# Reading substitutions in a thymidine kinase minibinder

The target is thymidine kinase from Amsacta moorei entomopoxvirus.

Target sequence: MSIELIIGPMFSGKTTELMRKINRYILSNQKCVIITHNIDNRFINKNIINHDGNILNKEYLYIKTNNLINEINIVDNYDIIGIDECQFFEENDLEQFCDKMANNKKKVIVAGLNCDFNRNIFNSISKLIPKVEKIKKLQAICQFCYKDASFTIKKHNKNQIIEIGGQDLYVPVCRLCYNNSY

Starting binder: MVKVKKLGEAKKFILFEVEDENGNKAYLIVSKKTKNIIKYESDEDFDLSAYDFYFDPKTKKLFVKKK

Predicted structure:
Amino acid sequence: MSIELIIGPMFSGKTTELMRKINRYILSNQKCVIITHNIDNRFINKNIINHDGNILNKEYLYIKTNNLINEINIVDNYDIIGIDECQFFEENDLEQFCDKMANNKKKVIVAGLNCDFNRNIFNSISKLIPKVEKIKKLQAICQFCYKDASFTIKKHNKNQIIEIGGQDLYVPVCRLCYNNSY
Amino acid sequence: MVKVKKLGEAKKFILFEVEDENGNKAYLIVSKKTKNIIKYESDEDFDLSAYDFYFDPKTKKLFVKKK
């Protein structure tokens, strides 16, 4: 079948977009599974339930694991496979799992953080890209100019932009504001 | 005093819990290689921006200093 990759900076709505696609397959009577990494246990329950303020459809299997390949026998009973926060999986585990499932007539939808704040791609993403049919790169809203933001910066040096509470450790930025931050 | 607790670990990442003096909590996933926080959430009353975070890859400890 195929692999689709949803990437973007922090705060770009990657999990919401993943779930939007999965819910459409559920409505079309397809068997769906969503997989997340065990390390993300505290965030994943919150992310799945509250990403867009809606409770997710309960007509899917939910798996937490440290290794995707170990889940193949369970997942083989399903048509549509969602993987969230894919950067937490080892690059060979992610790439081999997705390729094997797509070759076995599955639709695989993968969401994850595309790069670090130096704009270096995560190895799990870079190894997967040559094997995907579609890539959707989401954007956030730039913290400084409010235009579309494709990048993330760390606020560890000086926080002169936000003087009021509600500060984040990292903020989404456009290209211009990224270059002005370094 | 701020309390730091390791909640979990993967090959390349560690999950920490940070608790402020009022019992508010924040959760941070740190990359062992880059030393950077790559995902975080907190209780609404936890002011993450009030603190500097330092991860020591040799000891795998997270140190927290108020700004």

Every structure and binding effect described here is a computed prediction rather than a measurement.

## L15Q

Q: Is L15Q predicted to make a stronger binder, a weaker binder, or no change?

A: Essentially no change. Binder Leu15, on strand 2, rests against target Ile39 and Arg42. Glutamine instead hydrogen-bonds to target Asn41 and the Ile39 backbone, and touches Phe43. Trading nonpolar contact for polar bonds seems to come out even, so the starting binder remains the working design.

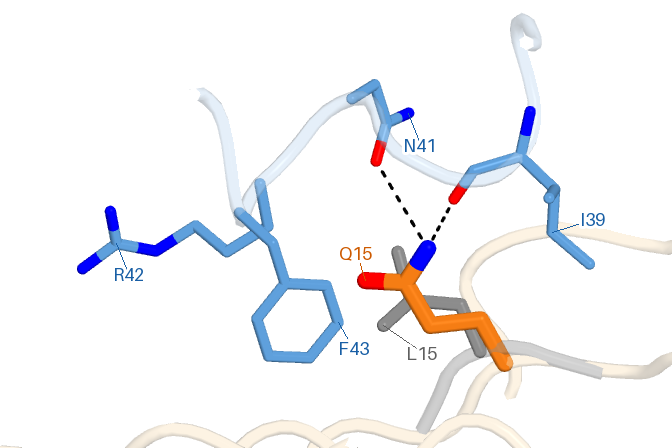
L15Q, with the old side chain in gray, the new in orange, and target Ile39, Asn41, Arg42 and Phe43 in blue. Each close-up shows one of several predicted models, with close polar atoms joined by dashes; the discussion ignores those that don't recur across predictions.

## I29F

Q: Does I29F damage predicted binding?

A: It does; modelled binding suffers. Binder Ile29, on strand 3, contacts target Phe43 and Phe88. The variant cannot be placed reliably, perhaps because another ring is too bulky here. Ile29 stays.

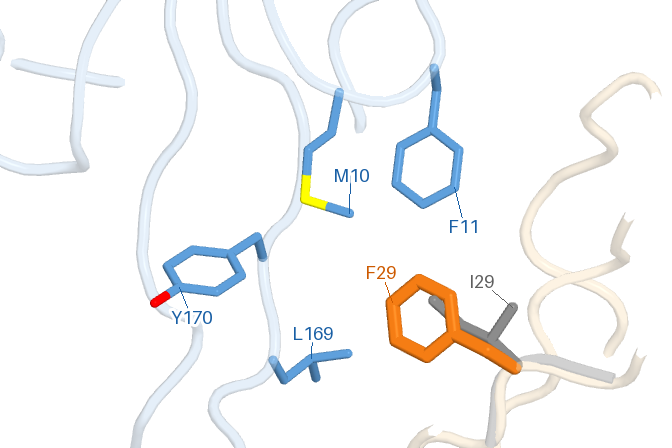
I29F, with the previous binder overlaid on the new pose, beside target Met10, Phe11, Leu169 and Tyr170.

## Y27F

Q: Where does Y27F stand relative to the working design?

A: About level in predicted binding, and it is not kept. Binder Tyr27, on strand 3, lies against target Arg42 and Phe43 and hydrogen-bonds to Arg42. Its hydroxyl may be dispensable, though the variant's uncertain placement makes that tentative.

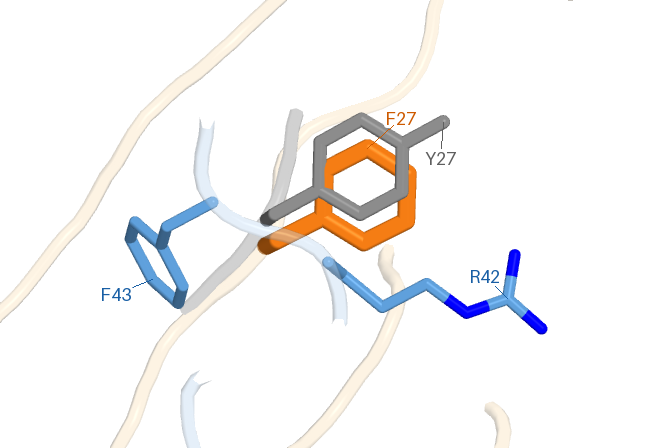
Y27F beside target Arg42 and Phe43.

## L15Q, Y27L and I38V

Q: Which bin fits L15Q, Y27L and I38V together: stronger, weaker, or unchanged?

A: Stronger, by prediction, and this becomes the working design. Binder Gln15 hydrogen-bonds to both the side chain and backbone of target Asn41. Binder Leu27 still touches target Arg42 and Phe43, without tyrosine's hydrogen bond. On strand 4, binder Val38 keeps contact with target Phe88 and adds Phe122. L15Q alone is neutral, so the gain seems to need at least one of its companions.

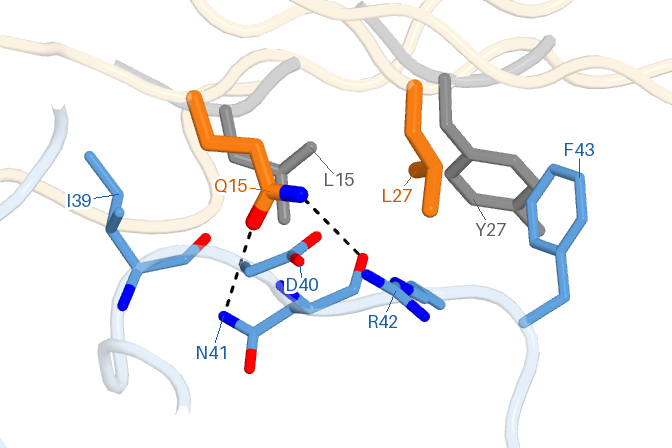
L15Q and Y27L beside target Ile39 through Phe43.

## E9F, T34N and D47H

Q: Does combining E9F, T34N and D47H harm binding?

A: It does; predicted binding falls sharply, and none is kept. Binder Glu9 on strand 1 only grazes target Ile39. In the binder's loops, Thr34 brushes target Asp116 and Asp47 rests on target Gln167. The variant has no dependable placement, so contacts cannot single out a cause.

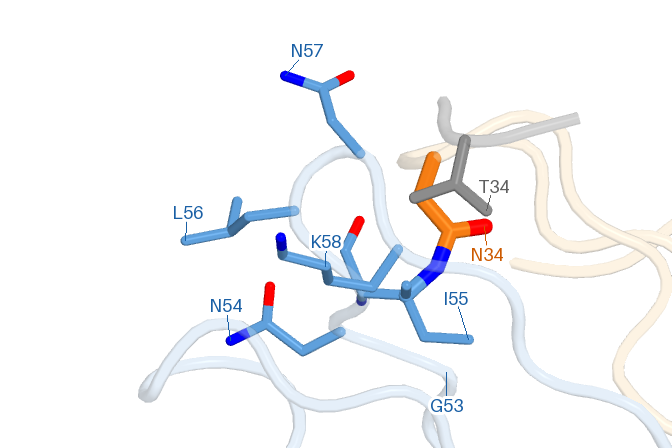
T34N, with the previous binder overlaid on the new pose, beside target Gly53 through Lys58.

## L27T

Q: Is L27T ahead of the working design, behind it, or level?

A: Level in predicted binding, so Leu27 stays. The smaller threonine exchanges target Arg42 and Phe43 for Ile44. Elsewhere, binder Gln15 loses a hydrogen bond to target Asn41, while binder Thr34 and Asn36 gain bonds to target Asp116. These shifts may offset one another.

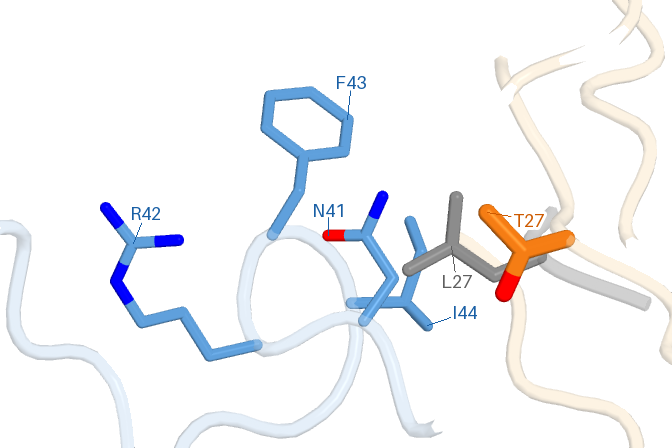
L27T beside target Asn41 through Ile44.

## A10V, Q15L and S49D

Q: Do A10V, Q15L and S49D together give stronger, weaker, or unchanged binding?

A: Much weaker predicted binding, and the variant is dropped. In the working design, loop residue Ala10 skims target His37 and Ile39, Gln15 bonds to target Asn41, and loop residue Ser49 shares a backbone hydrogen bond with target Gln167. Leucine cannot reproduce glutamine's side-chain bonds, but with an uncertain pose, any of the substitutions could be responsible.

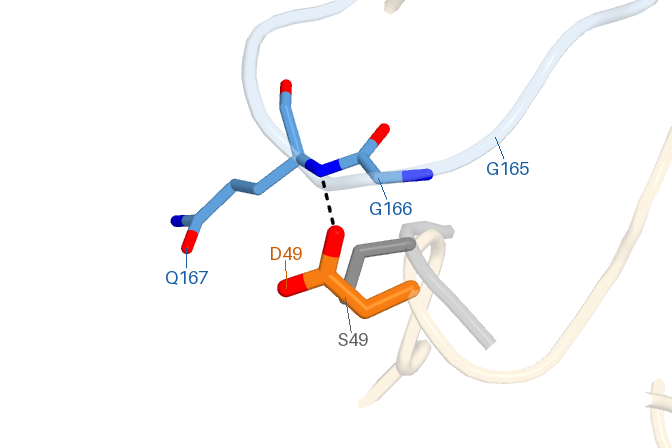
S49D, with the previous binder overlaid on the new pose, beside target Gly165, Gly166 and Gln167.

## V38S

Q: Does V38S damage binding to the target?

A: It does; predicted binding suffers greatly, and no trustworthy pose emerges. Binder Val38 sits against target Phe88 and Phe122. A small, polar serine probably covers these aromatic rings poorly, so valine stays.

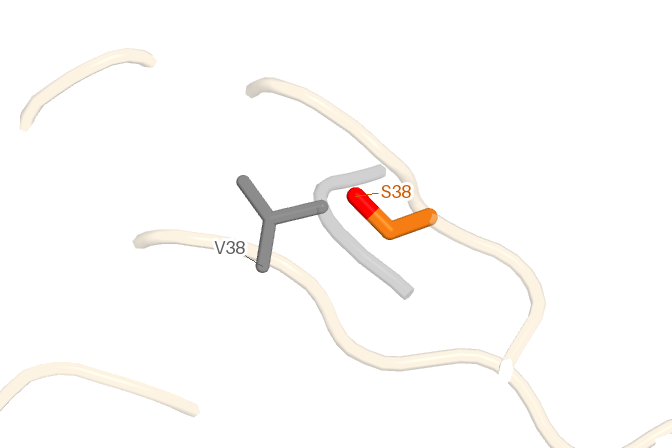
V38S, with the previous binder overlaid on the new pose and no target residue near enough to draw.

## K39G

Q: Where does K39G fall relative to the working design?

A: Far behind in predicted binding. Binder Lys39, on strand 4, forms salt bridges with target Asp40 and Glu85 and leans on Phe88. The variant's placement is unresolved, but glycine offers neither charge nor a hydrocarbon chain, which plausibly explains the loss. Lys39 stays.

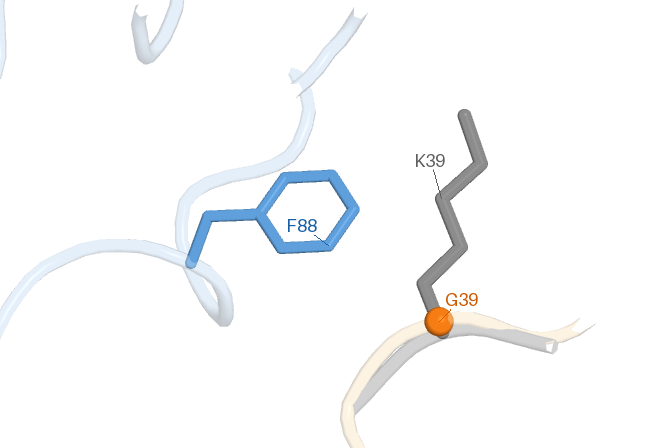
K39G, with the previous binder overlaid on the new pose, beside target Phe88.

## S49G

Q: How would you sort S49G: stronger, weaker, or unchanged?

A: Stronger in the prediction, and it joins the working design. Both serine and glycine in this binder loop bond backbone to backbone with target Gln167, while binder Tyr40 loses a hydrogen bond to target Asp168. The contacts do not explain the gain; glycine's flexibility may let the loop settle more easily.

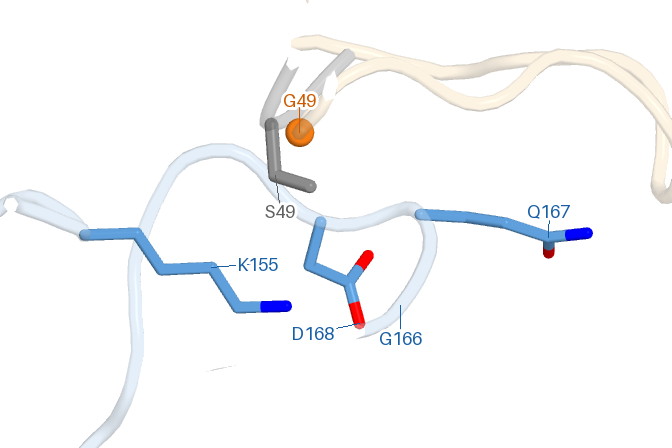
S49G beside target Lys155, Gly166, Gln167 and Asp168.

## N36I

Q: Does N36I harm binding?

A: It doesn't; predicted binding improves, and the substitution is carried forward. Binder Asn36, in a loop, touches target Phe117 and hydrogen-bonds to Lys154. Isoleucine gives up that bond and lies against target Asp116 and Phe117, whose ring may prefer a nonpolar neighbor. Binder Tyr40 also regains its bond to target Asp168, and binder Leu48 reaches target Gln167.

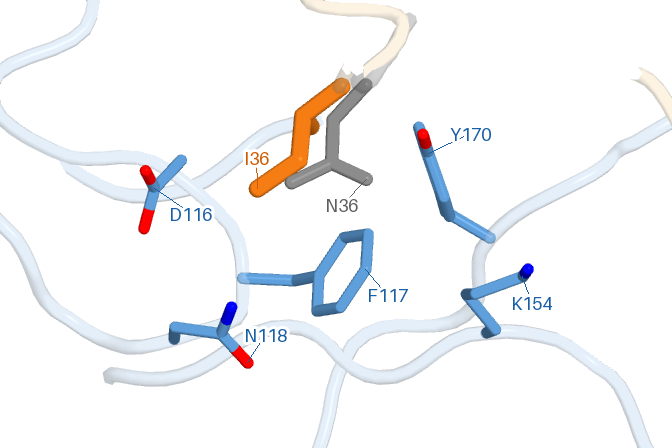
N36I beside target Asp116, Phe117, Asn118, Lys154 and Tyr170.

## Q15S, K39Y and E41Y

Q: Where do Q15S, K39Y and E41Y place the variant against the working design?

A: Far behind, by prediction, so none is kept. Binder Gln15 bonds to target Ile39 and Asn41, and binder Lys39 pairs with target Asp40 and Glu85. Binder Glu41, on strand 4, bonds to the backbone of target Phe43. No reliable pose shows what replaces these contacts. Losing lysine is a plausible contributor, given K39G, but its share is not isolated.

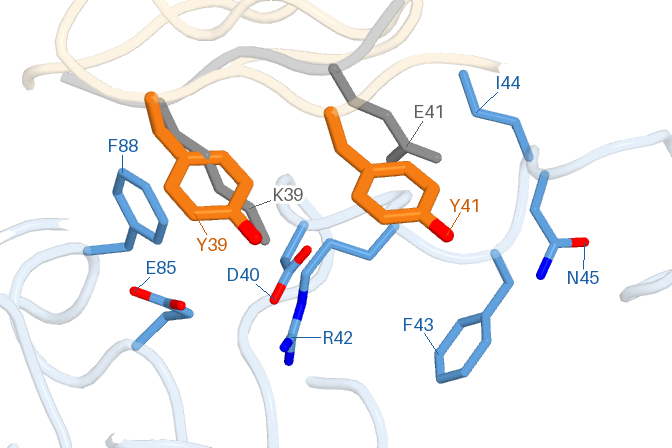
K39Y and E41Y beside target Asp40, Arg42 through Asn45, Glu85 and Phe88.

## Y40I

Q: Does Y40I belong under stronger binder, weaker binder, or no change?

A: A much weaker predicted binder, with no settled pose. Binder Tyr40, on strand 4, lies along target Asp168, Leu169 and Tyr170, hydrogen-bonding to Asp168 and to the backbones of the other two. Isoleucine lacks the ring and hydroxyl that seem to suit this stretch. Tyr40 stays.

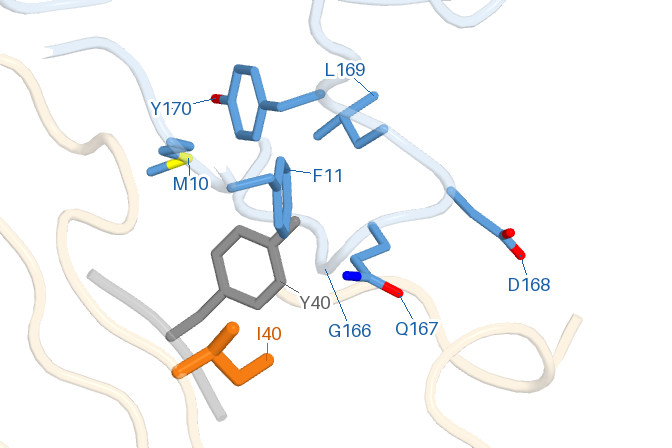
Y40I beside target Met10, Phe11 and Gly166 through Tyr170.

## K39R

Q: Does K39R damage binding?

A: It doesn't; predicted binding holds steady. Arginine preserves the salt bridges to target Asp40 and Glu85 and the contact with Phe88. Like lysine, it sits near the positive charge of target Arg42. Either long, positive side chain appears to serve, and the working design keeps lysine.

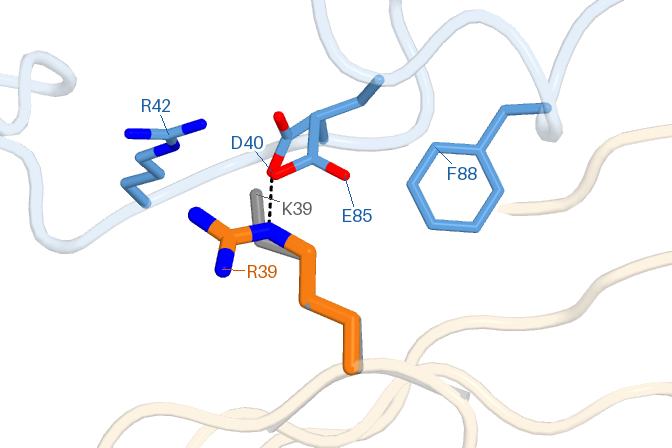
K39R beside target Asp40, Arg42, Glu85 and Phe88.

## K12D

Q: How does K12D compare with the working design?

A: About level in predicted binding, and it is not adopted. Binder Lys12, in a loop, forms a salt bridge with target Glu91, whereas aspartate puts like charges together. However, binder Lys11 now pairs with target Glu90 and Glu91, which may compensate.

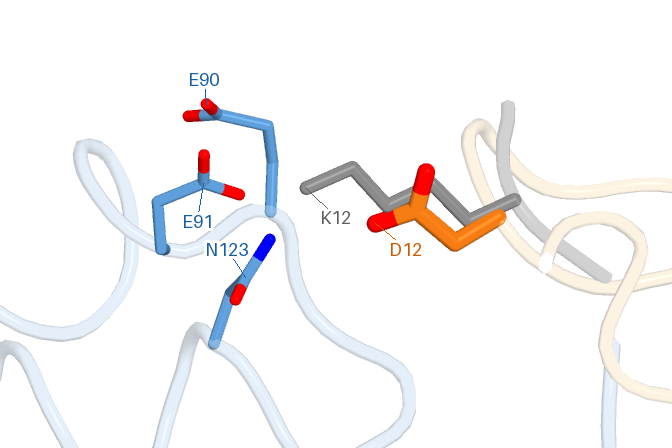
K12D beside target Glu90, Glu91 and Asn123.

## A10F

Q: Which bin takes A10F: stronger, weaker, or unchanged?

A: Much weaker, by prediction. Binder Ala10 makes only glancing contact with target His37 and Ile39, but light contact need not mean spare room. Phenylalanine may crowd the site or distort the loop, though the pose is too uncertain to tell. Ala10 stays.

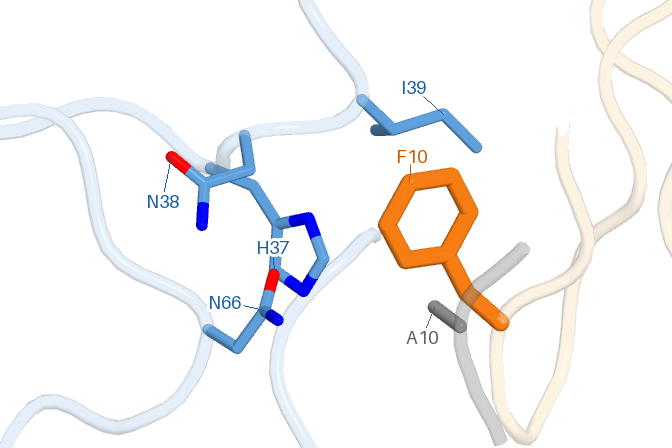
A10F beside target His37, Asn38, Ile39 and Asn66.

## L27D

Q: Does L27D hurt binding?

A: It does; predicted binding declines, and Leu27 stays. Aspartate still touches target Arg42 and Phe43 and even adds a salt bridge to Arg42, but binder Gln15 loses its bonds and packing with target Asn41. That loss, along with the cost of partly burying a charge, may outweigh the new pairing.

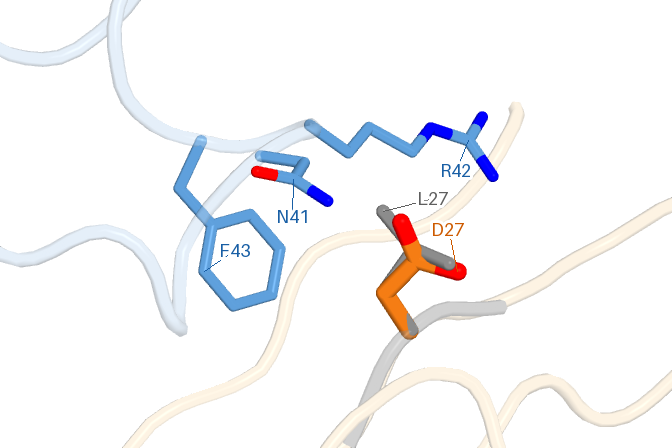
L27D beside target Asn41, Arg42 and Phe43.

## I36L, K39E and S42Y

Q: Where does the variant with I36L, K39E and S42Y stand?

A: Far behind the working design in predicted binding, and it is dropped. Binder Leu36 preserves contact with target Asp116 and Phe117. On strand 4, binder Tyr42 replaces a scarcely engaged serine and bonds to target Asp168. Binder Glu39 pairs with target Arg42, but forfeits lysine's salt bridges and faces the negative target Glu85. Binder Gln15 also loses its bonds to the target backbone. The charge reversal is a likely contributor, though it is not tested alone.

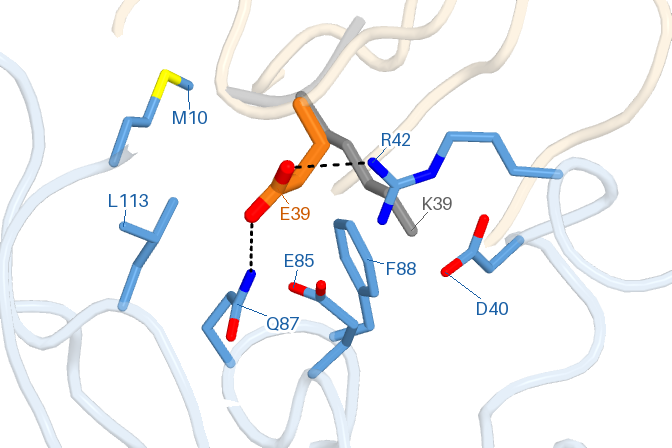
K39E beside target Met10, Asp40, Arg42, Glu85, Gln87, Phe88 and Leu113.

## E41W

Q: Is E41W a stronger binder, a weaker binder, or no change?

A: Much weaker in the prediction, with no convincing placement. Binder Glu41 touches target Phe43 and hydrogen-bonds to its backbone. Tryptophan may lose that bond or simply be too large, so glutamate stays.

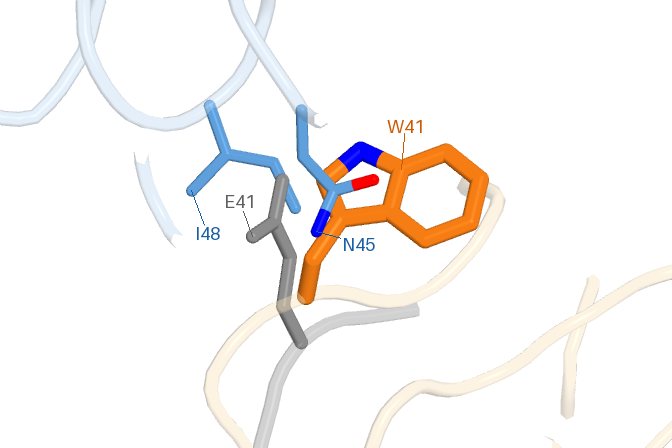
E41W, with the previous binder overlaid on the new pose, beside target Asn45 and Ile48.

## What this target wants from a binder

The best design carries L15Q, Y27L, N36I, I38V and S49G. It is predicted to bind far better than the start, with moderate confidence in the modelled interface.

Final binder: MVKVKKLGEAKKFIQFEVEDENGNKALLIVSKKTKIIVKYESDEDFDLGAYDFYFDPKTKKLFVKKK

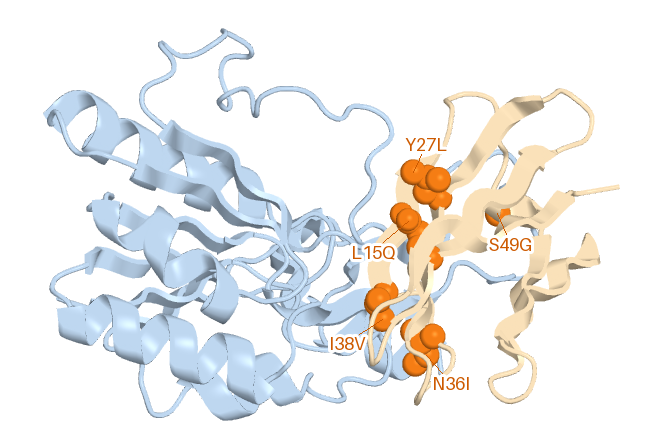
The final complex, with the target pale blue, the binder pale orange, and side chains that differ from the start as orange spheres.

The predictions favor an interface centered on binder strand 4. Position 38 wants a nonpolar side chain such as valine against target Phe88 and Phe122. Position 39 wants lysine or arginine for target Asp40 and Glu85. Tyrosine at 40 suits target Asp168 through Tyr170, and glutamate at 41 suits the backbone of target Phe43.

Around this center, they favor isoleucine at binder position 36, against target Phe117, and glycine at 49, whose backbone bonds to target Gly166 in the final model. Binder Gln15 and Leu27 engage the target loop from Ile39 to Phe43, although their benefit is seen only together with Val38. Binder position 27 also tolerates threonine, and position 12 tolerates a charge reversal.

The predictions argue against bulky aromatics at binder positions 10, 29 and 41, aspartate at 27, serine at 38, isoleucine at 40, and giving up the long, positive side chain at 39.